# Side-chain mutations in a minibinder against PaaI

Target, bacterial phenylacetate-CoA oxygenase subunit PaaI: MQKELLEYTLRLGDNALILGQRLGEWCGYGPILEQDIALSNIALDQLGQARMLLQYAAKLKGEGFTEDKMAFFRDVYDYHNLLMVELPNGHWGNTLVRQFLFDTFNYFLYTQLLESKDDHIRSVAQKAIKEITYHAQWSAEWVIRLGDGTEESHQKVQDALDDLWQWTGEMFTMDEVETAMLEKGIGADLNLVKDQWHQKVAEILEVATLKKPDDEWMQEGGKQGEHTEYLGYVLAEMQHLPRMHPDVQW

Starting binder, 67 residues: MLLEKIKEKKEEYKKKSKEYEELIDFIEKKVEKLKKEFGDDSEGSPFYQQFLLILYQLIERKLEKYN

The predicted pose of the binder on its target:
């Protein structure tokens, strides 16, 4: 139970950490000030949630581990984030679609975690739920605006959706860790999250005048420590910069 | 230090344009929140520095666009 709880906590924390890092790459480059501030806020929110979860993971790990060690001193195969959150940001539409797909998942996930029997995970969910709700609303709103906008914005968002769809299946995989945590009343029922997610995604895509992609072969592995080459690049940047923080020259 | 660099960029923005008032308000609120959350040992925390890096990149890159 403690081994599965540690890995489950890392799955939650690593999603937030890696997504926060990817969104941080956008800070200052957003098309308009409103979007730039909103995306920066989402990145900061994700990092804050990552810190809370990795503090708990460090407590479970013991052996003198800290949230800083968990976040910045692990190797690629020790991270358990979804593959979707490590992908390159691409253009603005690609980032917005990824955010929409993930935020919608994250909202339904954390809604269940509000009822977790684990005091620490429940506390994190209670602190995070308003932030996560805003993220889901914001990203859905922008997908609608761009989808039902110009012909150009529509096509960019549709292409991004088509490209990203293969990465969504991993969000709902109930492996032995997820199953054990659900049985203990700690983790979410990802089959329920899947149904809620598909219903909400279909609703938003219809309003956005976008076509929901056909199901195809789904990429997997991140939850079990098997990543794309892109995580290596994220970690190289992330782990290098914190070690230089006293002498940062920009 | 990133915190000092953020302070310098905030003053530069305040001198240049009132229209960046929203950005400055956002930065100030986030820095205040971070200081409360990290407390006395903030400068030694990689997490704290990562939060500050995001804020610094936001304001620094917006200054470049303004210039």
């Amino acid at each position: 139970m403690q081994k599965e709880l540690l890995e489950y906590t890392l799955r939650l924390g690593d999603n937030a950490l890696i997504l926060g890092q990817r969104l941080g790459e956008w800070c200052g480059y957003g098309p308009i000030l409103e979007q730039d501030i909103a995306l920066s806020n989402i990145a900061l929110d994700q990092l804050g949630q990552a810190r809370m979860l990795l503090q708990y993971a460090a407590k479970l790990k013991g052996e003198g581990f800290t949230e800083d060690k968990m976040a910045f001193f692990r190797d690629v195969y020790d991270y358990h984030n979804l593959l979707m959150v490590e992908l390159p940001n691409g253009h603005w539409g690609n980032t917005l679609v990824r955010q929409f797909l993930f935020d919608t998942f994250n909202y339904f996930l954390y809604t269940q975690l509000l009822e977790s029997k684990d005091d620490h995970i429940r506390s994190v969910a209670q602190k995070a739920i308003k932030e996560i709700t805003y993220h889901a609303q914001w990203s859905a709103e922008w997908v609608i605006r761009l989808g039902d906008g110009t012909e150009e914005s529509h096509q960019k968002v549709q292409d991004a959706l088509d490209d990203l769809w293969q990465w969504t299946g991993e969000m709902f995989t109930m492996d032995e860790v997820e199953t054990a945590m659900l049985e203990k009343g700690i983790g979410a029922d990802l089959n329920l999250v899947k149904d809620q997610w598909h219903q909400k995604v279909a609703e938003i895509l219809e309003v956005a005048t976008l076509k929901k992609p056909d199901d195809e072969w789904m990429q997997e592995g991140g939850k079990q420590g098997e990543h794309t080459e892109y995580l290596g690049y994220v970690l190289a940047e992330m782990q290098h910069l914190p070690r230089m923080h006293p002498d940062v020259q920009w | 230090m990133l915190l000092e660099k953020i302070k310098e960029k905030k003053e530069e923005y305040k001198k240049k344009s009132k229209e960046y008032e929203e950005l400055i308000d956002f930065i100030e609120k986030k820095v205040e929140k971070l200081k409360k959350e990290f407390g006395d040992d903030s400068e030694g925390s990689p997490f704290y520095q990562q939060f500050l890096l995001i804020l610094y990149q936001l304001i620094e890159r917006k200054l470049e666009k303004y210039n």

The site was largely helical, with a nonpolar stretch (L33, I37, L44, L47) bordered by charged residues (D36, R51, E67, D68) and by loops carrying C27 to G30 and F72. The binder approached it mainly through helices 2 and 3. All structures and binding effects here were computed and would need experimental testing. Each variant was compared with the parent sequence, the best design up to that point.

## S45N and I54V

The binder bearing S45N and I54V was predicted to underperform the parent sequence, and neither mutation was kept. In helix 3, I54 had rested against target G24, C27, L44 and L47. The shorter valine reached only target S40 and L44, probably leaving this patch underfilled. Loop residue N45 made no lasting contact, and binder F47 lost its backbone hydrogen bond to target D68.

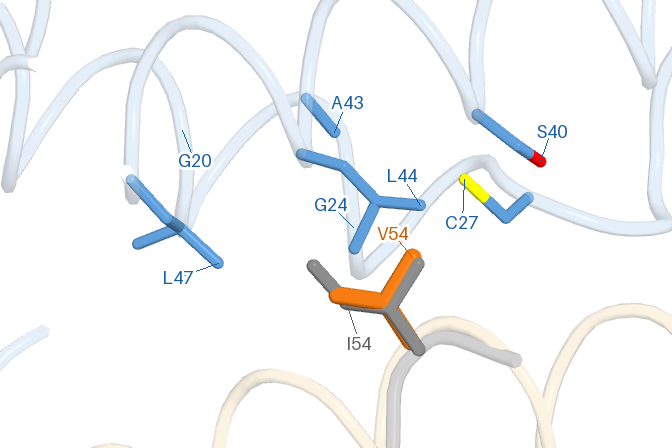
I54V near target G24, C27, S40, L44 and L47, with the old side chain in gray, the new one in orange and target residues in blue. Only one of the repeated predictions is pictured each time, with dashes for its possible hydrogen bonds; the text counts only contacts that most of the models share.

## M1S and K62Y

Once M1S and K62Y were introduced, the predicted interaction stayed about the same, and the parent sequence was retained. K62, in helix 3, had formed a salt bridge with target D36 and a hydrogen bond to the target G30 backbone. Tyrosine kept only the contact with target L33, but binder K65 took up a bond to G30, which may have compensated. The first residue lay essentially outside the interface.

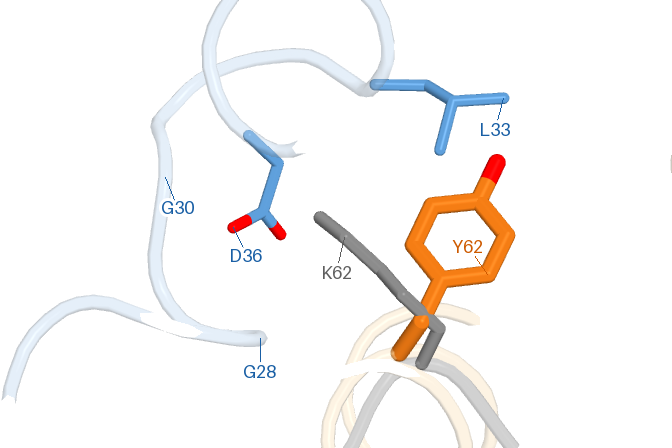
K62Y beside target G28, G30, L33 and D36.

## L23F and F47Y

For L23F with F47Y, the prediction was a setback, and both were discarded. In helix 2, F23 touched target L33 but lost leucine's contact with I37. In helix 3, Y47 hydrogen-bonded to the backbone of target L47 and R51 but gave up phenylalanine's contacts with target L17 and L54. A hydroxyl may have been a poor trade for that nonpolar packing.

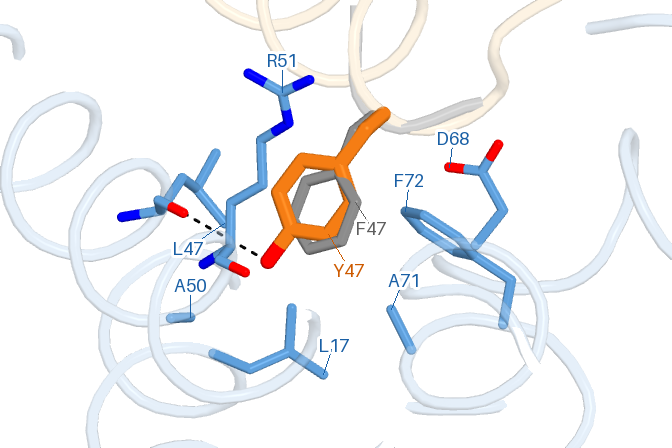
F47Y among target L17, L47, R51, D68 and F72.

## E37A and P46Y

The variant with E37A and P46Y outperformed the parent sequence in the prediction and replaced it. Near the start of helix 3, P46 had touched target D68 and F72. Tyrosine extended to target F73 and P242, hydrogen-bonded to the backbone of target H245 and P246, and bonded to D68 through its own backbone NH, which proline lacks. Binder residue 37, in helix 2, only grazed target R51 before and after, so position 46 was the likelier source of the gain.

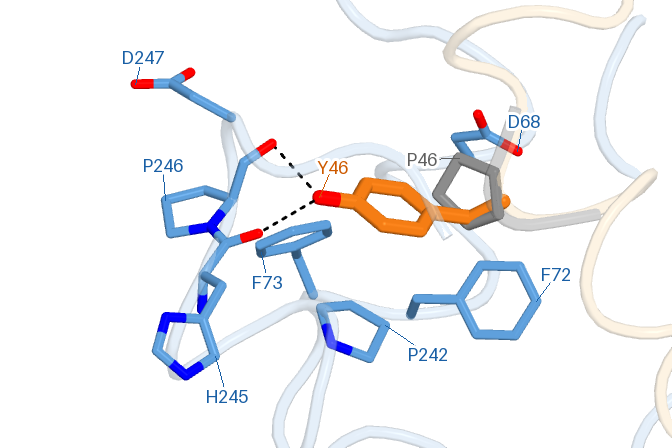
P46Y with target D68, F72, F73, P242, H245 and P246.

## F51M and K62R

With F51M and K62R in place, the modelled interaction strengthened, and both were carried forward. In helix 3, M51 still lay against target L44 and L47, though no longer G48. R62 preserved lysine's contacts, including the salt bridge to target D36, while binder K65 gained a bond to the target G30 backbone. Flexible methionine or arginine's broader charged group may have fitted better, but the contacts did not settle which.

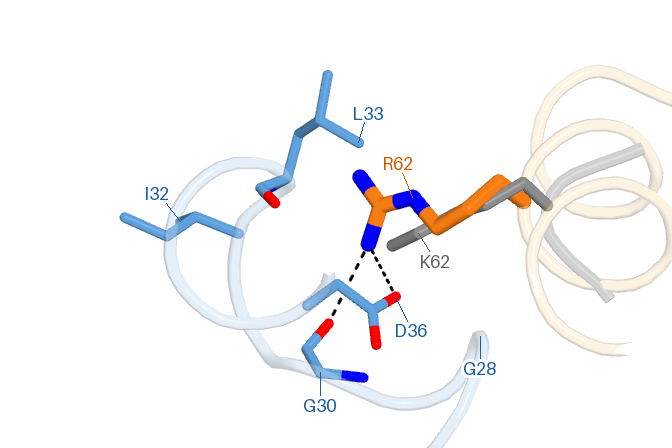
K62R next to target G28, G30, L33 and D36.

## A37M and L58Q

The computed result for A37M with L58Q was a step back, and the pair was dropped. L58, in helix 3, had lain against target C27 and D36. Glutamine added hydrogen bonds to target D36 and S40, which may not have repaid the cost of burying an amide. M37 lost the backbone bond that A37 had by then formed with target R51, and binder F47 and Q50 lost their bonds to target D68 and Q21, respectively.

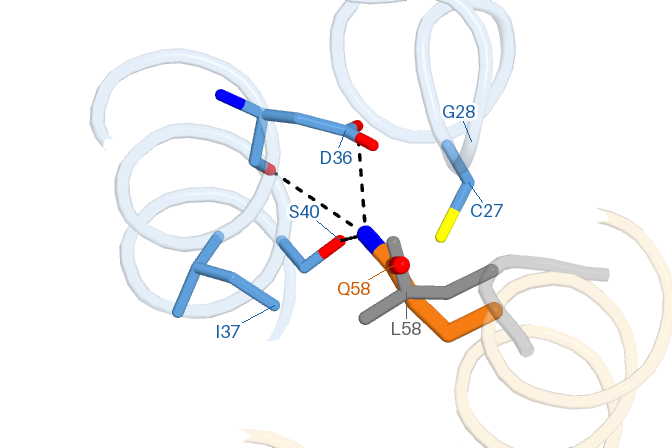
L58Q near target C27, D36 and S40.

## Y56W and L58W

The binder carrying Y56W and L58W was predicted to fall far below the parent sequence, which was retained. W56, in helix 3, gained contact with target W250. W58 added contacts with target G28 and I37 and hydrogen bonds to D36 and S40, while binder R62 no longer lay against D36. The added contacts did not explain the decline, although the indole at position 58 may have crowded the site.

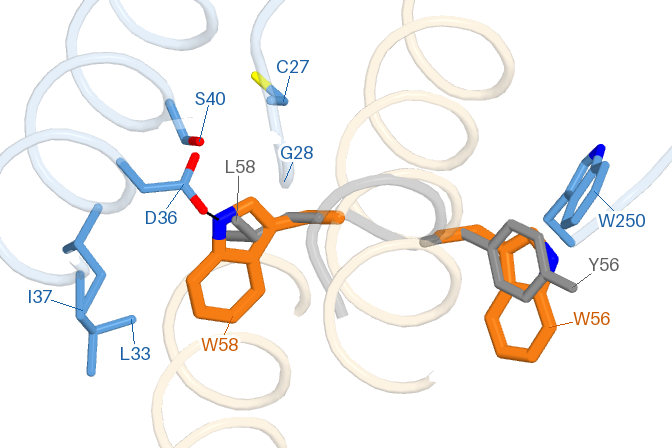
L58W and Y56W with target C27, G28, D36, I37, S40 and W250.

## Y46M, F47M and Y66L

After Y46M, F47M and Y66L were introduced, predicted binding strengthened, giving a new parent sequence. M46 kept target D68, F72 and F73 but released P242. M47 kept target A50, R51, E67, A71 and F72 but released L17 and L54. Both backbone bonds to D68 survived, and binder Q50 regained contact with target F72. Flexible side chains may have seated this end of helix 3 more easily. Residue 66 made no persistent contact in either form, and the individual effects remained unresolved.

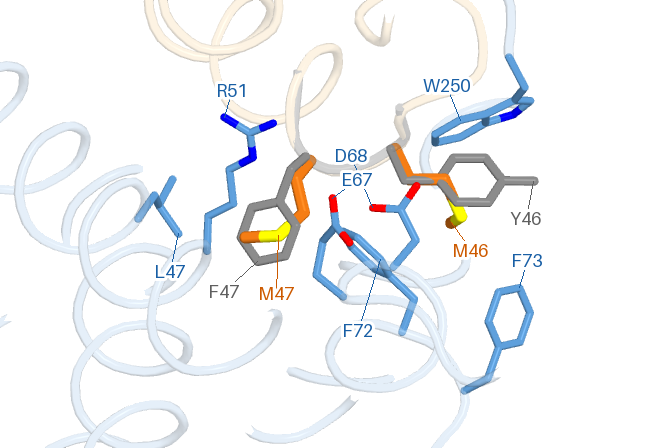
F47M and Y46M against target R51, E67, D68, F72 and F73.

## M47Y and R62E

Taken together, M47Y and R62E were a predicted setback and were not adopted. Y47 covered much the same surface as methionine but lost the backbone bond to target D68. E62 lost the bond to target G30 and placed a negative charge beside target D36. The resulting repulsion probably contributed, even though binder K65 formed a replacement salt bridge with D36.

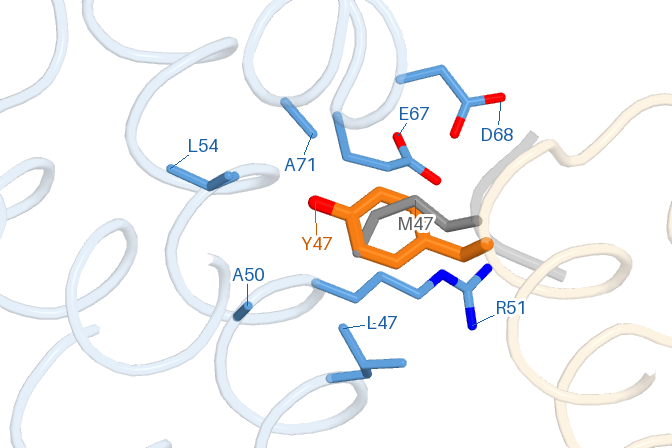
M47Y among target A50, R51, E67, D68 and A71.

## F26E and M47F

The variant bearing F26E and M47F did far worse than the parent sequence in the model and was set aside. In helix 2, F26 had spanned target I37, S40 and N41, whereas glutamate touched only I37. F47 recovered target L17 and L54 and had been accommodated in earlier designs. Suspicion therefore fell mainly on the charge replacing an aromatic ring at position 26.

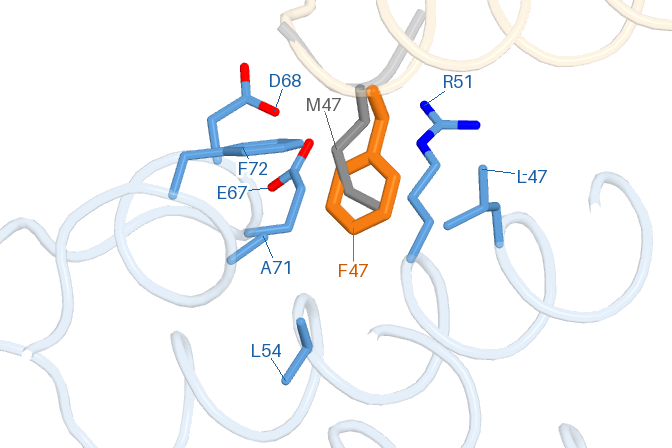
M47F with target R51, L54, E67, A71 and F72.

## M1L, L23A and Q49L

Once M1L, L23A and Q49L were added, the computed interaction weakened sharply, and none was kept. A23 scarcely reached target L33, which leucine had covered. L49, in helix 3, touched target W250 as glutamine had, and binder residue 1 stayed clear of the target. Lost nonpolar packing at position 23 was a plausible cause, but the contacts hardly accounted for so large a drop.

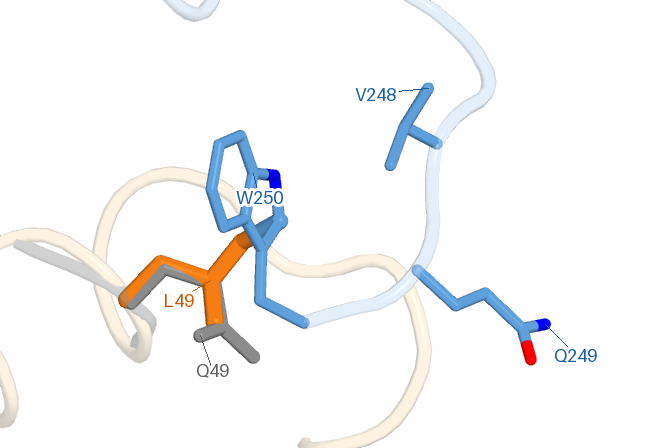
Q49L near target V248, Q249 and W250.

## S45T and M47S

The prediction for S45T with M47S was a large setback, leaving the parent sequence unchanged. T45 only brushed target E67 and D68. S47 retained the backbone bond to target D68 and added a side-chain bond, but lost all of methionine's packing against target A50, R51, E67, A71 and F72. A small polar residue apparently could not fill this pocket.

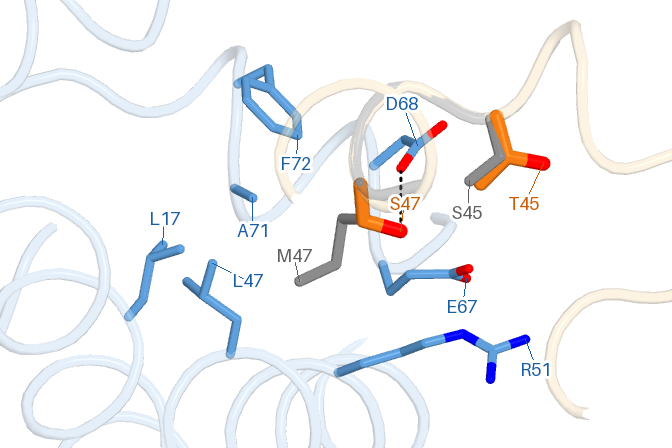
M47S and S45T near target R51, E67, D68, A71 and F72.

## F38N and R61Y

The binder with F38N and R61Y was predicted to trail the parent sequence by a wide margin and was discarded. In helix 3, Y61 still lay against target G28 and Y29 but lost arginine's hydrogen bond to the target C27 backbone. In helix 2, N38 hydrogen-bonded to target R51, while binder A37 lost its bond to that residue. Removing either the bond to C27 or the aromatic ring beside R51 could have been costly.

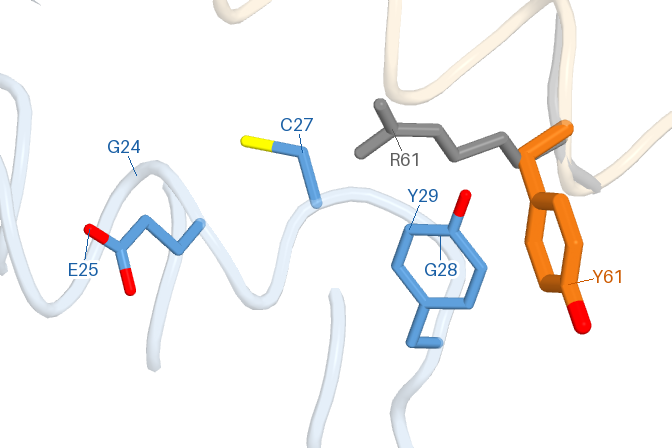
R61Y beside target C27, G28 and Y29.

## F26V and G44K

On introduction of F26V and G44K, the modelled interaction weakened, so neither was retained. Like glutamate earlier, V26 touched target I37 but missed S40 and N41, suggesting that side-chain size mattered here. K44 only skimmed target D68 and Q249, although replacing glycine may have strained the binder loop. Binder M47 also lost contact with target A71.

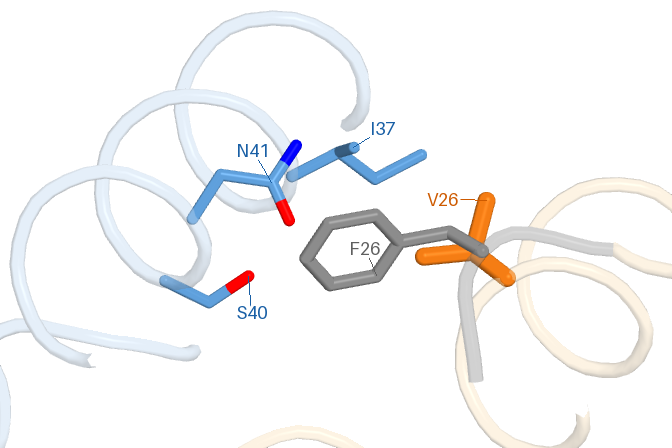
F26V opposite target I37, S40 and N41.

## L23N and L53F

In sum, L23N with L53F was a predicted step back and was not carried forward. N23 still touched target L33, and binder residue 53, in helix 3, had no stable contact as either leucine or phenylalanine. The contacts thus offered no explanation, though a polar amide would be expected to suit L33 less well than leucine.

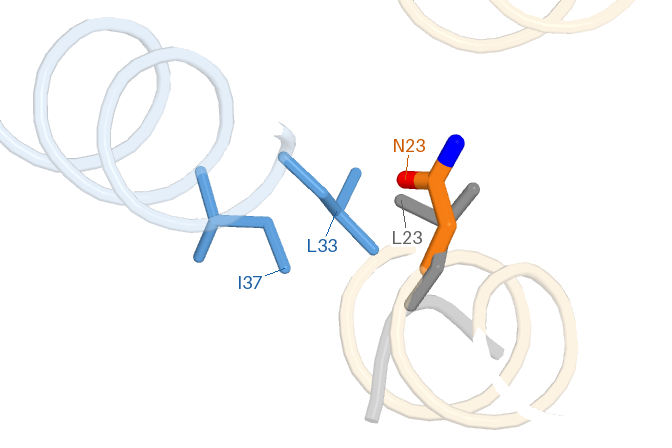
L23N near target L33 and I37.

## K5F and L55V

The variant carrying K5F and L55V underperformed the parent sequence in the calculation and was dropped. In helix 1, F5 made only glancing contact with target W250. In helix 3, V55 largely withdrew from target L44, which leucine had covered. Valine's shorter reach and lower helix propensity may both have contributed.

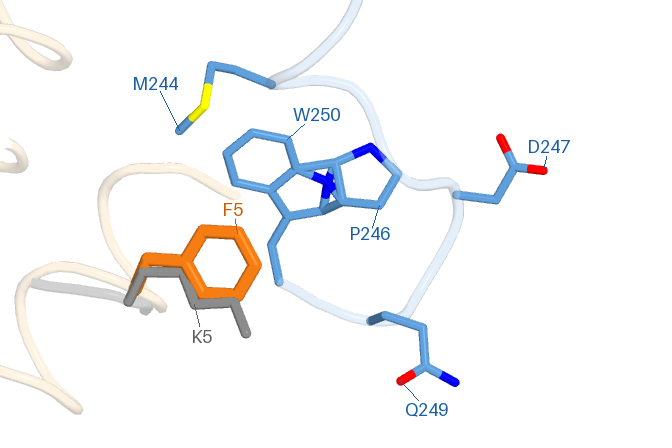
K5F near target P246, Q249 and W250.

## Final design

The best design came from the Y46M, F47M and Y66L variant: MLLEKIKEKKEEYKKKSKEYEELIDFIEKKVEKLKKAFGDDSEGSMMYQQMLLILYQLIERRLEKLN

Relative to the start, it carried E37A, P46M, F47M, F51M, K62R and Y66L. Its predicted binding was far better, and its interface was modelled with confidence.

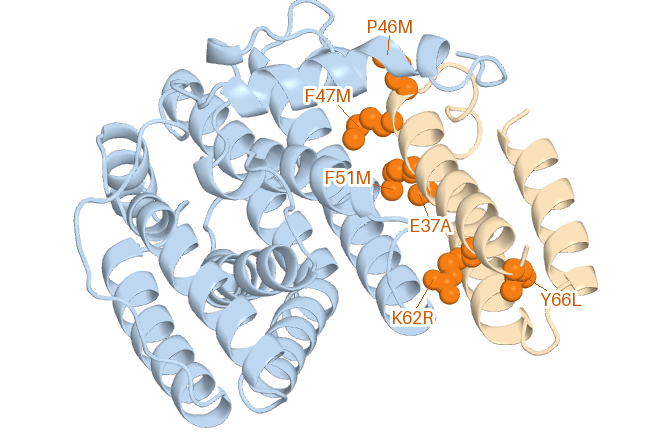
The final complex, with the target in pale blue, the binder in pale orange and side chains that differ from the start as orange spheres.

## What the predictions favored

Because mutations were always combined, these preferences were inferred. The predictions favored a nonpolar core, with binder L23 against target L33, F26 across target I37, S40 and N41, and M51, I54 and L55 around target L44. Flexible methionines at binder positions 46 and 47 suited the region around target F72, with their backbones bonded to target D68. At binder position 58, leucine fared better than glutamine or tryptophan.

Around this core, the favored design placed binder F38 against target R51 and paired binder K30 with target N41 and binder Q50 with target Q21. Basic binder residues R61, R62 and K65 hydrogen-bonded to the backbone of the target's C27 to G30 loop. R62 also formed a salt bridge with target D36, although an earlier variant had tolerated tyrosine there.

The predictions argued against shortening binder residues 23, 26, 54 or 55, placing tyrosine or serine at position 47, and setting a negative charge beside target D36. New hydrogen bonds were generally a poor substitute for well-fitted nonpolar side chains.